Engineer: The target is the calcium/calmodulin-dependent protein kinase II association-domain domain-containing protein from the Terrabacteria group: MANNPGTTEEEIWNTLHRHLHSVFSRDVATYKATTGEDLSLYEWFITPHRQDGLDFHFFMIKHGWAGTDANFRYDLWEPRLQLYGTPGAETTAVVSYTFMLSVATADETITHRQHNESRVLIKGEHGWQIVHVHKSPSWAAPYQAG

The starting antibody Fv, numbered sequentially along each chain, is: VH: QVQLQESGPGLVKPSETLSLTCTVSGFITSDDYFHWVRQAPGKGLEWLGVIFVSGYTQYNTPFTSRLTISVDTSKNQFSLKLSSVTAADTAVYYCARSDIDDGAHWGQGTLVTVSS VL: EIVLTQSPDFQSVTPKEKVTITCRASQSVSDSLHWYQQKPDQSPKLLIKHVSTLESGIPSRFSGSGSGTDFTLTINSLEAEDAATYYCQQYKGFPFTFGQGTKLEIK

In silico complex, binder last:
Amino acid sequence: MANNPGTTEEEIWNTLHRHLHSVFSRDVATYKATTGEDLSLYEWFITPHRQDGLDFHFFMIKHGWAGTDANFRYDLWEPRLQLYGTPGAETTAVVSYTFMLSVATADETITHRQHNESRVLIKGEHGWQIVHVHKSPSWAAPYQAG
Amino acid sequence: QVQLQESGPGLVKPSETLSLTCTVSGFITSDDYFHWVRQAPGKGLEWLGVIFVSGYTQYNTPFTSRLTISVDTSKNQFSLKLSSVTAADTAVYYCARSDIDDGAHWGQGTLVTVSS
Amino acid sequence: EIVLTQSPDFQSVTPKEKVTITCRASQSVSDSLHWYQQKPDQSPKLLIKHVSTLESGIPSRFSGSGSGTDFTLTINSLEAEDAATYYCQQYKGFPFTFGQGTKLEIK
């Protein structure tokens, strides 16, 4: 199903892929366009606490993830979209998937990372935007309380 | 044209709280973030922590239990509080601003002496 | 924590000679590395940002190179005013860290 922007489901997946590609391409403008200013995020490998707002993520896109943008590939496994609102006028979406990232380093070593993600998107005046992100490990069930 | 200026008491008693304010002149955007760095006499630079305009902070590990950094955007100020100080906390304290173009701008620094 | 180790700690140098200071990171910092110059009783001064970009007003005798874990600051023809302590600093991730410093003196 190639990139038909005429369906709500395709719009949401296109927004997500633009957003994800922007993170690894140091593309702050696209990241900002696809993300709500009041974003909330759980990302355990950075901090156990909820992160609020975008300014920390601008730093991470520009500096924290630097050096991987030319040699990466990601895949979404078992993607699911849940769409809410009046049919044809939906306002809210939840996307869930296992995120799989492959990065080639300068010495041709390839590393792989994976984790589960869920995201909430809302439809605003300027299109769909991500407003909440939750990431969790995909390799271990017990969580260590801390 | 001074862009950052530290202020606060130059002398603090042991066990009390060291409190400093950095006043930022000029325009602040959401792409800016602000640091505290210190330098004990004759020693190297020690990064203490950072605050983003949103209020999000990160602290250097040895200071996580004693350090609080806060920001007041209505006054273009950010501050440092370091509790339970000892003579080991005697240092020149710098505030600094990092910008979107990887620039870094530092205040002049203020010496804080911890002594009874 | 990313540890930055500079070499040497101290160097006494003759004017007009080439000086090389290295900074080694304990893990990759990619290209997120600054060099600072600090003269006695002064604030640190940003010298080179982003590995190799000279800050405005910095003489062209200064240059930086490297990537990943190994970085070099070069002064191609040392002048007396270059006597100072030099620090590398990484901003790849938190906590930000500085190297221990390299003090240059003029012979």

Analyst: All effects on binding are estimated from modeled structures, with no experimental test behind them.

Engineer: What does light-chain F94Q do?

Analyst: It is predicted to be very harmful. The phenylalanine rests against target F56 and F59, and the mutant has no reliable bound pose. A polar amide is probably a poor partner for those two rings.

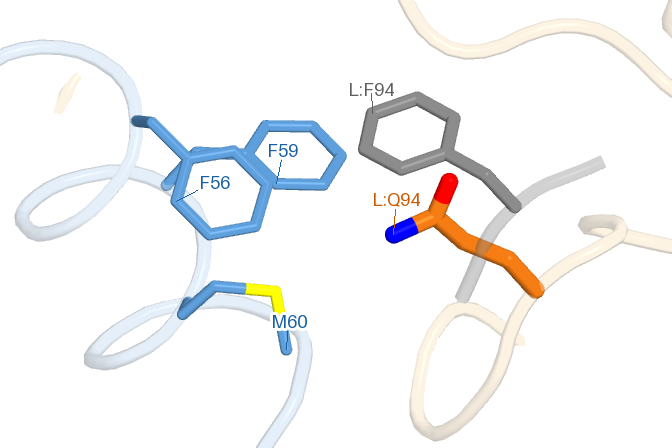
Light-chain F94Q beside target F56, F59 and M60, with the old side chain gray, the new one orange and target residues blue. Each close-up shows one of several predicted models, with close polar atoms joined by dashes; the text counts only contacts that most of the models share.

Engineer: And heavy-chain Y33T + light-chain F94Y?

Analyst: That comes out far behind in the prediction. Both original rings contact target F59, and the mutant cannot be placed with confidence. Either the lost ring at 33 or the added hydroxyl at 94 could be responsible.

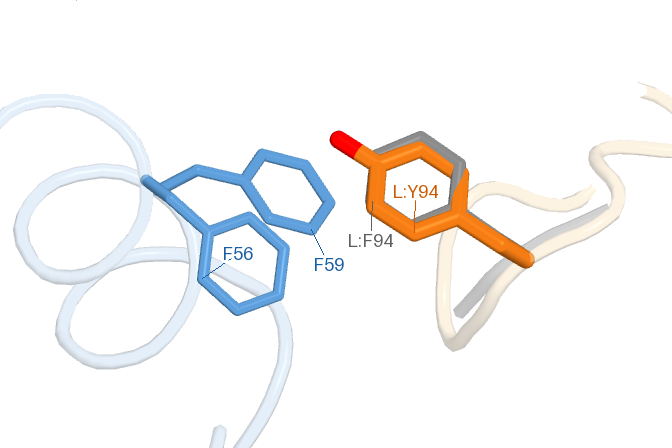
Light-chain F94Y, overlaid on the earlier pose, with target F56 and F59.

Engineer: What about heavy-chain D31S?

Analyst: It is predicted to be harmful, and the pose becomes uncertain. The aspartate only grazes target F58, so its contacts do not explain the loss.

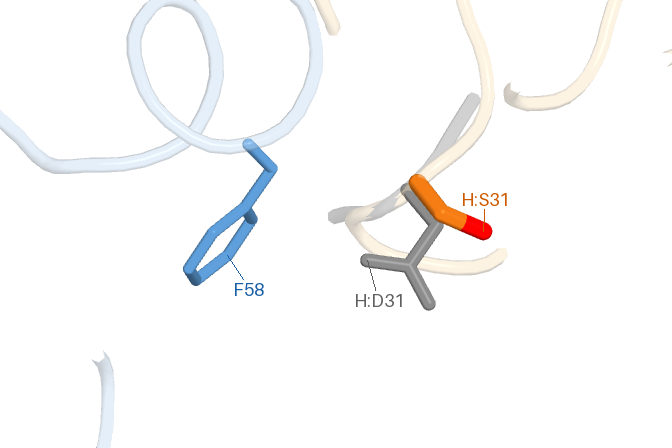
Heavy-chain D31S, overlaid on the earlier pose, near target F58.

Engineer: How does heavy-chain F52P + D101E fare?

Analyst: It falls far behind in the prediction, with no dependable pose. Heavy-chain F52 lies against target D55, F56 and F59, whereas D101 just brushes target K62. Proline removes the ring and constrains the backbone, making it the likelier cause, though the pair cannot settle that.

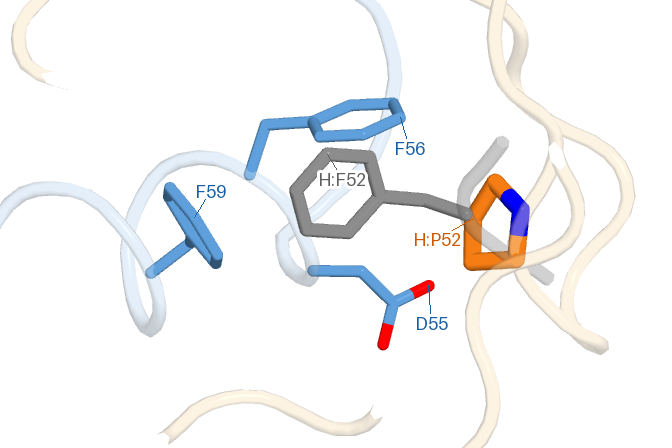
Heavy-chain F52P with target D55, F56 and F59.

Engineer: And heavy-chain F52R + light-chain F94Y?

Analyst: This pair is predicted to be very harmful. Both phenylalanines contact target F56 and F59, and their more polar replacements may suit that greasy patch poorly. The new contacts are too uncertain to describe.

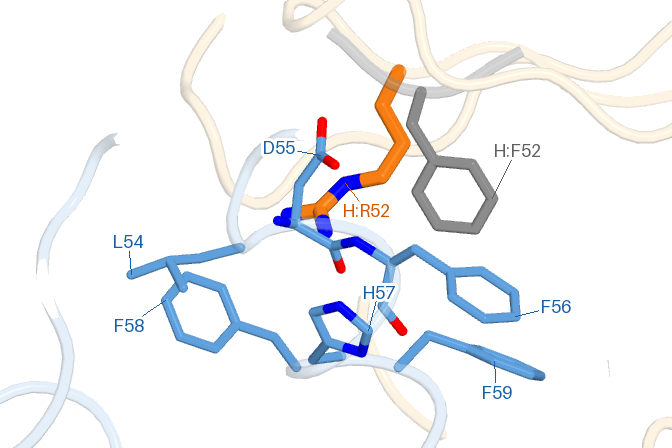
Heavy-chain F52R, overlaid on the earlier pose, near target D55, F56 and F59.

Engineer: What happens with heavy-chain F52K alone?

Analyst: It comes out far behind in the prediction and has no trustworthy pose. Lysine could in principle pair with target D55, but that apparently cannot replace a ring against target F56 and F59.

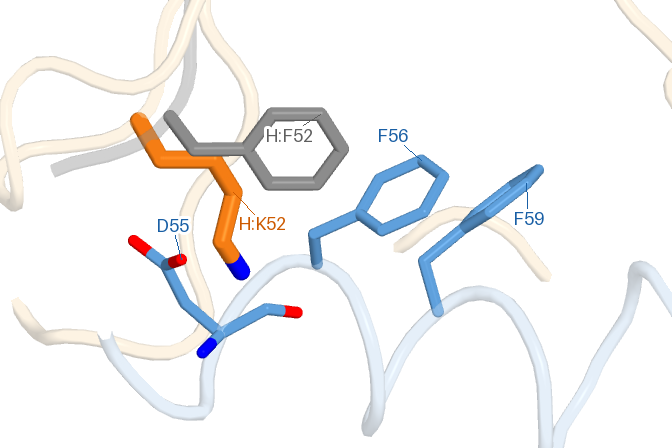
Heavy-chain F52K, overlaid on the earlier pose, with target D55, F56 and F59.

Engineer: What about heavy-chain S30D + light-chain F96M?

Analyst: This mutant comes out ahead in the prediction and replaces the start as the running best. Heavy-chain position 30 skims target D55 before and after, and methionine keeps the phenylalanine's contact with target F59. Its flexibility may improve the fit, but the contacts reveal no clear cause.

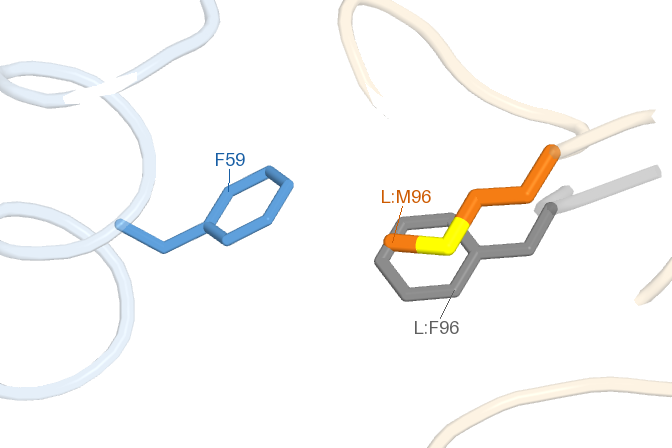
Light-chain F96M beside target F59.

Engineer: On that background, what does light-chain D31T + K92N do?

Analyst: It is predicted to be strongly harmful. Light-chain D31 forms a salt bridge with target R26, and K92 hydrogen-bonds to the backbone of target H63 and G64. The mutant's pose is unresolved, but threonine lacks the charge and asparagine the reach, so either could matter.

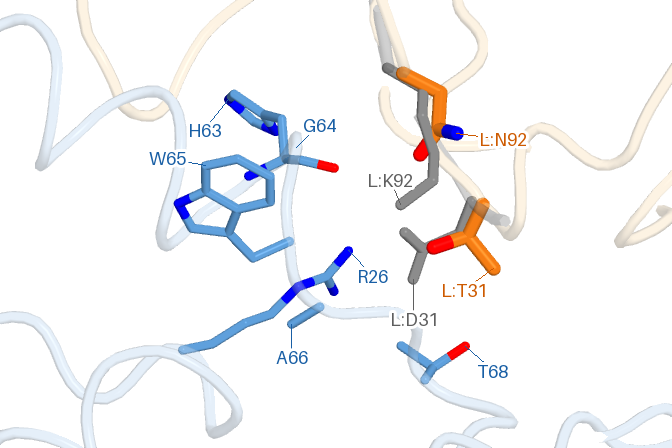
Light-chain D31T + K92N, overlaid on the earlier pose, near target R26, H63 and G64.

Engineer: And light-chain Y91E?

Analyst: This substitution is predicted to be helpful and joins the running best. Tyrosine lies against target H63; glutamate keeps that contact and adds a hydrogen bond, plausibly because a carboxylate complements histidine. Packing also appears between heavy-chain I100 and target F59, light-chain S32 and target H63, and light-chain K92 and target A66.

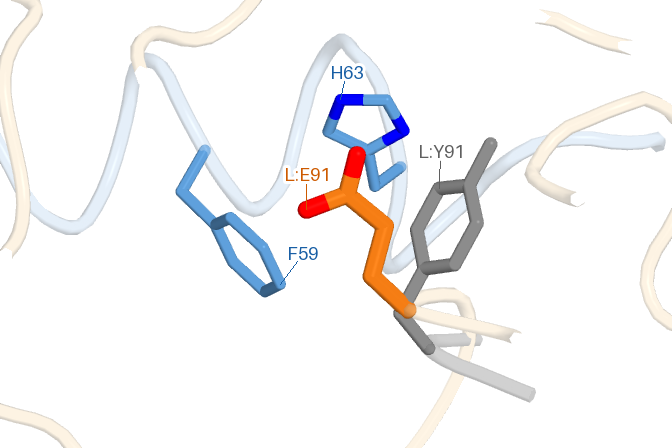
Light-chain Y91E with target F59 and H63.

Engineer: How about heavy-chain S54R + light-chain S32H?

Analyst: The prediction puts it far behind, without a credible pose. The heavy-chain serine hydrogen-bonds to target D55 and the light-chain serine to target H63. Larger side chains may crowd either site.

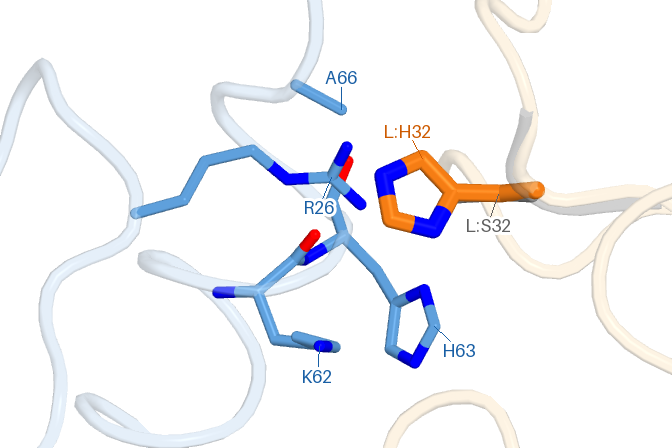
Light-chain S32H, overlaid on the earlier pose, near target R26, K62, H63 and A66.

Engineer: What does heavy-chain S54K do by itself?

Analyst: It is predicted to be very harmful. Lysine keeps the backbone hydrogen bond to target D55 but trades serine's side-chain bond for packing. Elsewhere, the light chain gains hydrogen bonds to target R26, H63 and W65 and loses packing with A66, while heavy-chain I100 loses its backbone bond to target H63. A small hydroxyl seems to serve D55 better here than an opposite charge.

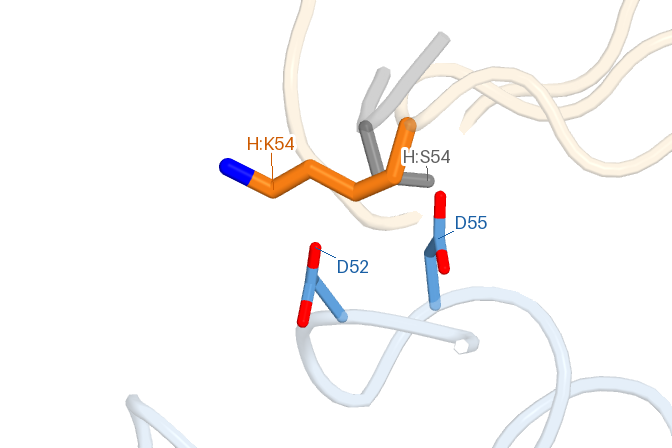
Heavy-chain S54K with target D52 and D55.

Engineer: And heavy-chain V53R + light-chain K92L?

Analyst: That is predicted to be harmless but no real gain, so the running best stays. Arginine retains the backbone hydrogen bond to target D55. Leucine gives up lysine's bond to target G64 and packing with A66, leaving glancing contacts. Heavy-chain D30 also comes close to the like-charged target D55, and light-chain S32 loses packing with target H63. The two substitutions could each be neutral or could offset one another.

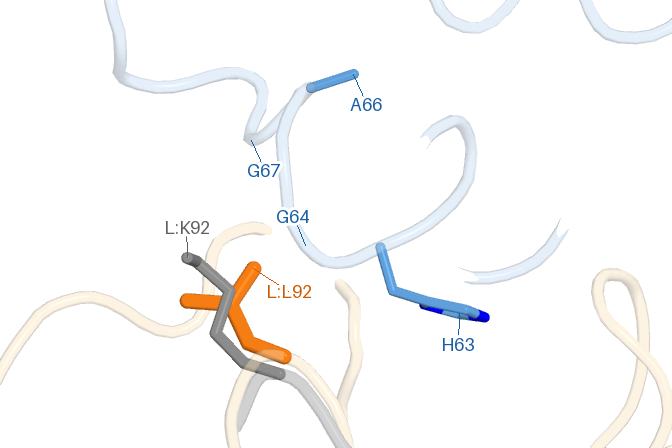
Light-chain K92L near target H63, G64, A66 and G67.

Engineer: What about light-chain E91F + F94L?

Analyst: It lands far behind in the prediction, with no reliable placement. Phenylalanine cannot make glutamate's hydrogen bond to target H63, and leucine offers no ring to target F56 and F59. Both losses may contribute.

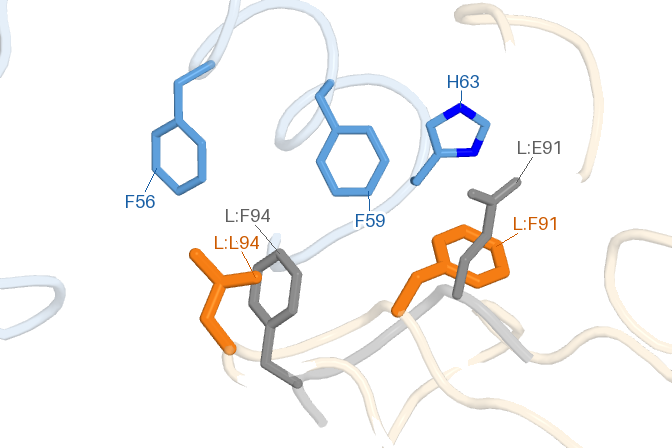
Light-chain E91F + F94L with target F56, F59 and H63.

Engineer: How does heavy-chain F52V + D101I do?

Analyst: It is predicted to be very harmful, and its pose is uncertain. Valine is probably too short to cover target D55, F56 and F59 as the ring does. In the running best, heavy-chain D101 also forms a salt bridge with target K62, which isoleucine cannot supply.

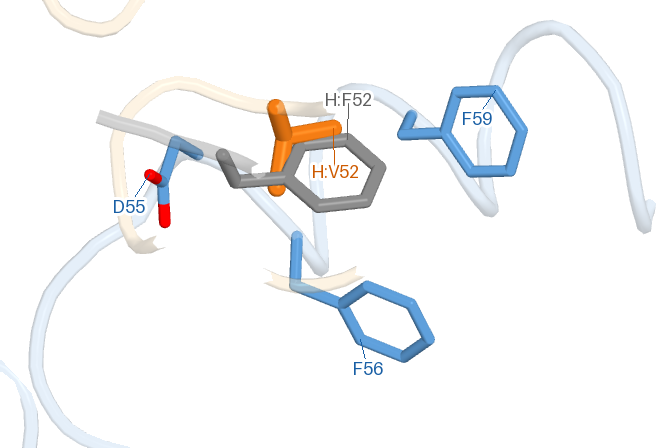
Heavy-chain F52V with target D55, F56 and F59.

Engineer: And heavy-chain D31E + V53K?

Analyst: This mutant comes out ahead in the prediction and becomes the running best. Glutamate, one carbon longer, settles against target F58, which aspartate hardly reaches. Lysine keeps the backbone bond to target D55, and heavy-chain D30 now presses against that same acid. Better packing or a compensating positive charge could explain the gain, but neither substitution is isolated.

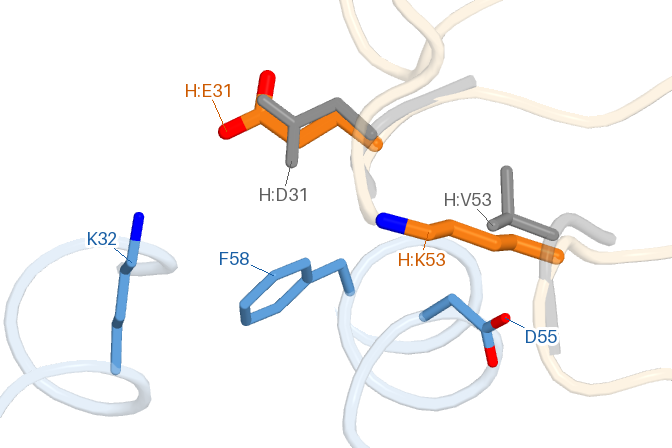
Heavy-chain D31E + V53K with target K32, D55 and F58.

Engineer: What does heavy-chain D30Y + S54H do?

Analyst: It comes out far behind in the prediction. Tyrosine removes the like charge near target D55 but loses most of the packing with D55 and F58. Histidine keeps both hydrogen bonds to target D55 and adds packing there and with D52. The contacts do not clearly explain so large a drop, though bulk at 54 is again a suspect.

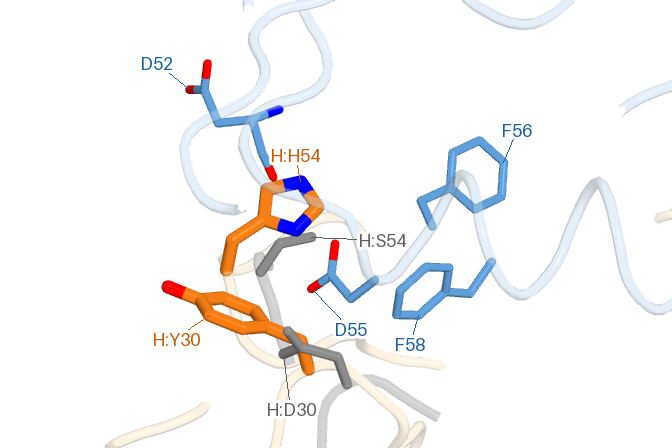
Heavy-chain D30Y + S54H near target D52, D55, F56 and F58.

Engineer: And light-chain S30R + S32D?

Analyst: The pair is predicted to be harmful. Aspartate keeps serine's contacts with target H63 and adds a salt bridge to R26. Arginine exchanges packing with target A66 for hydrogen bonds to the backbone of H63 and W65, but sits near the positive R26. Light-chain E91 also loses its bond to target H63, and K92 its packing with target A66. These costs may outweigh the new bonds.

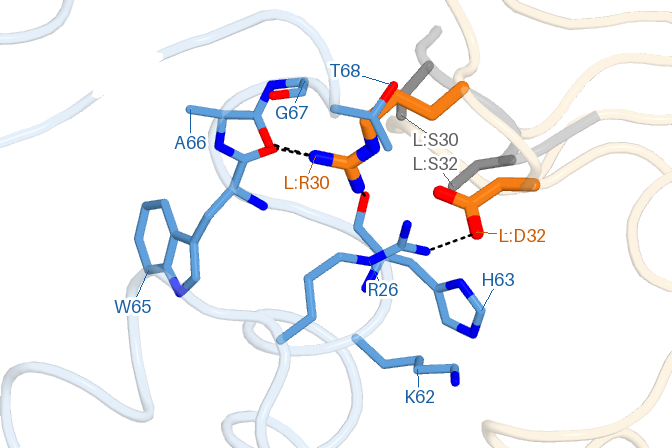
Light-chain S30R + S32D near target R26, H63, W65 and A66.

Engineer: Which design is best overall?

Analyst: The one carrying heavy-chain S30D + D31E + V53K and light-chain Y91E + F96M. It comes out far ahead of the start in the prediction, with a confidently modeled interface.

Its sequence is: VH: QVQLQESGPGLVKPSETLSLTCTVSGFITDEDYFHWVRQAPGKGLEWLGVIFKSGYTQYNTPFTSRLTISVDTSKNQFSLKLSSVTAADTAVYYCARSDIDDGAHWGQGTLVTVSS VL: EIVLTQSPDFQSVTPKEKVTITCRASQSVSDSLHWYQQKPDQSPKLLIKHVSTLESGIPSRFSGSGSGTDFTLTINSLEAEDAATYYCQQEKGFPMTFGQGTKLEIK

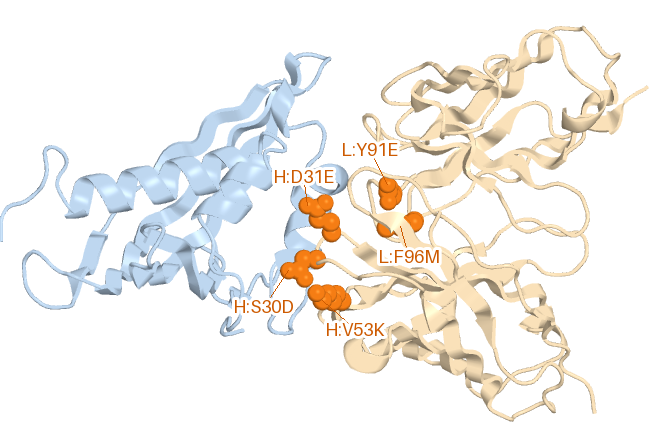
The whole final complex, with the target pale blue, the binder pale orange and side chains that differ from the start as orange spheres.

Engineer: What does this target want from a binder?

Analyst: The predictions favor hydrophobic cover for target F56 and F59, especially phenylalanines at heavy-chain 52 and light-chain 94, supported by heavy-chain Y33 and Y56 and light-chain M96. Around that patch they favor a small hydroxyl at heavy-chain 54 for target D55 and glutamate at light-chain 91 for target H63.

With less direct evidence, they favor acids at light-chain 31 and heavy-chain 101 for target R26 and K62 respectively, serine at light-chain 32 for target H63, and enough reach at heavy-chain 31 to meet target F58. They argue against polar or smaller replacements for the two phenylalanines, bulk at heavy-chain 54, and new bonds that come at the expense of the one between light-chain E91 and target H63.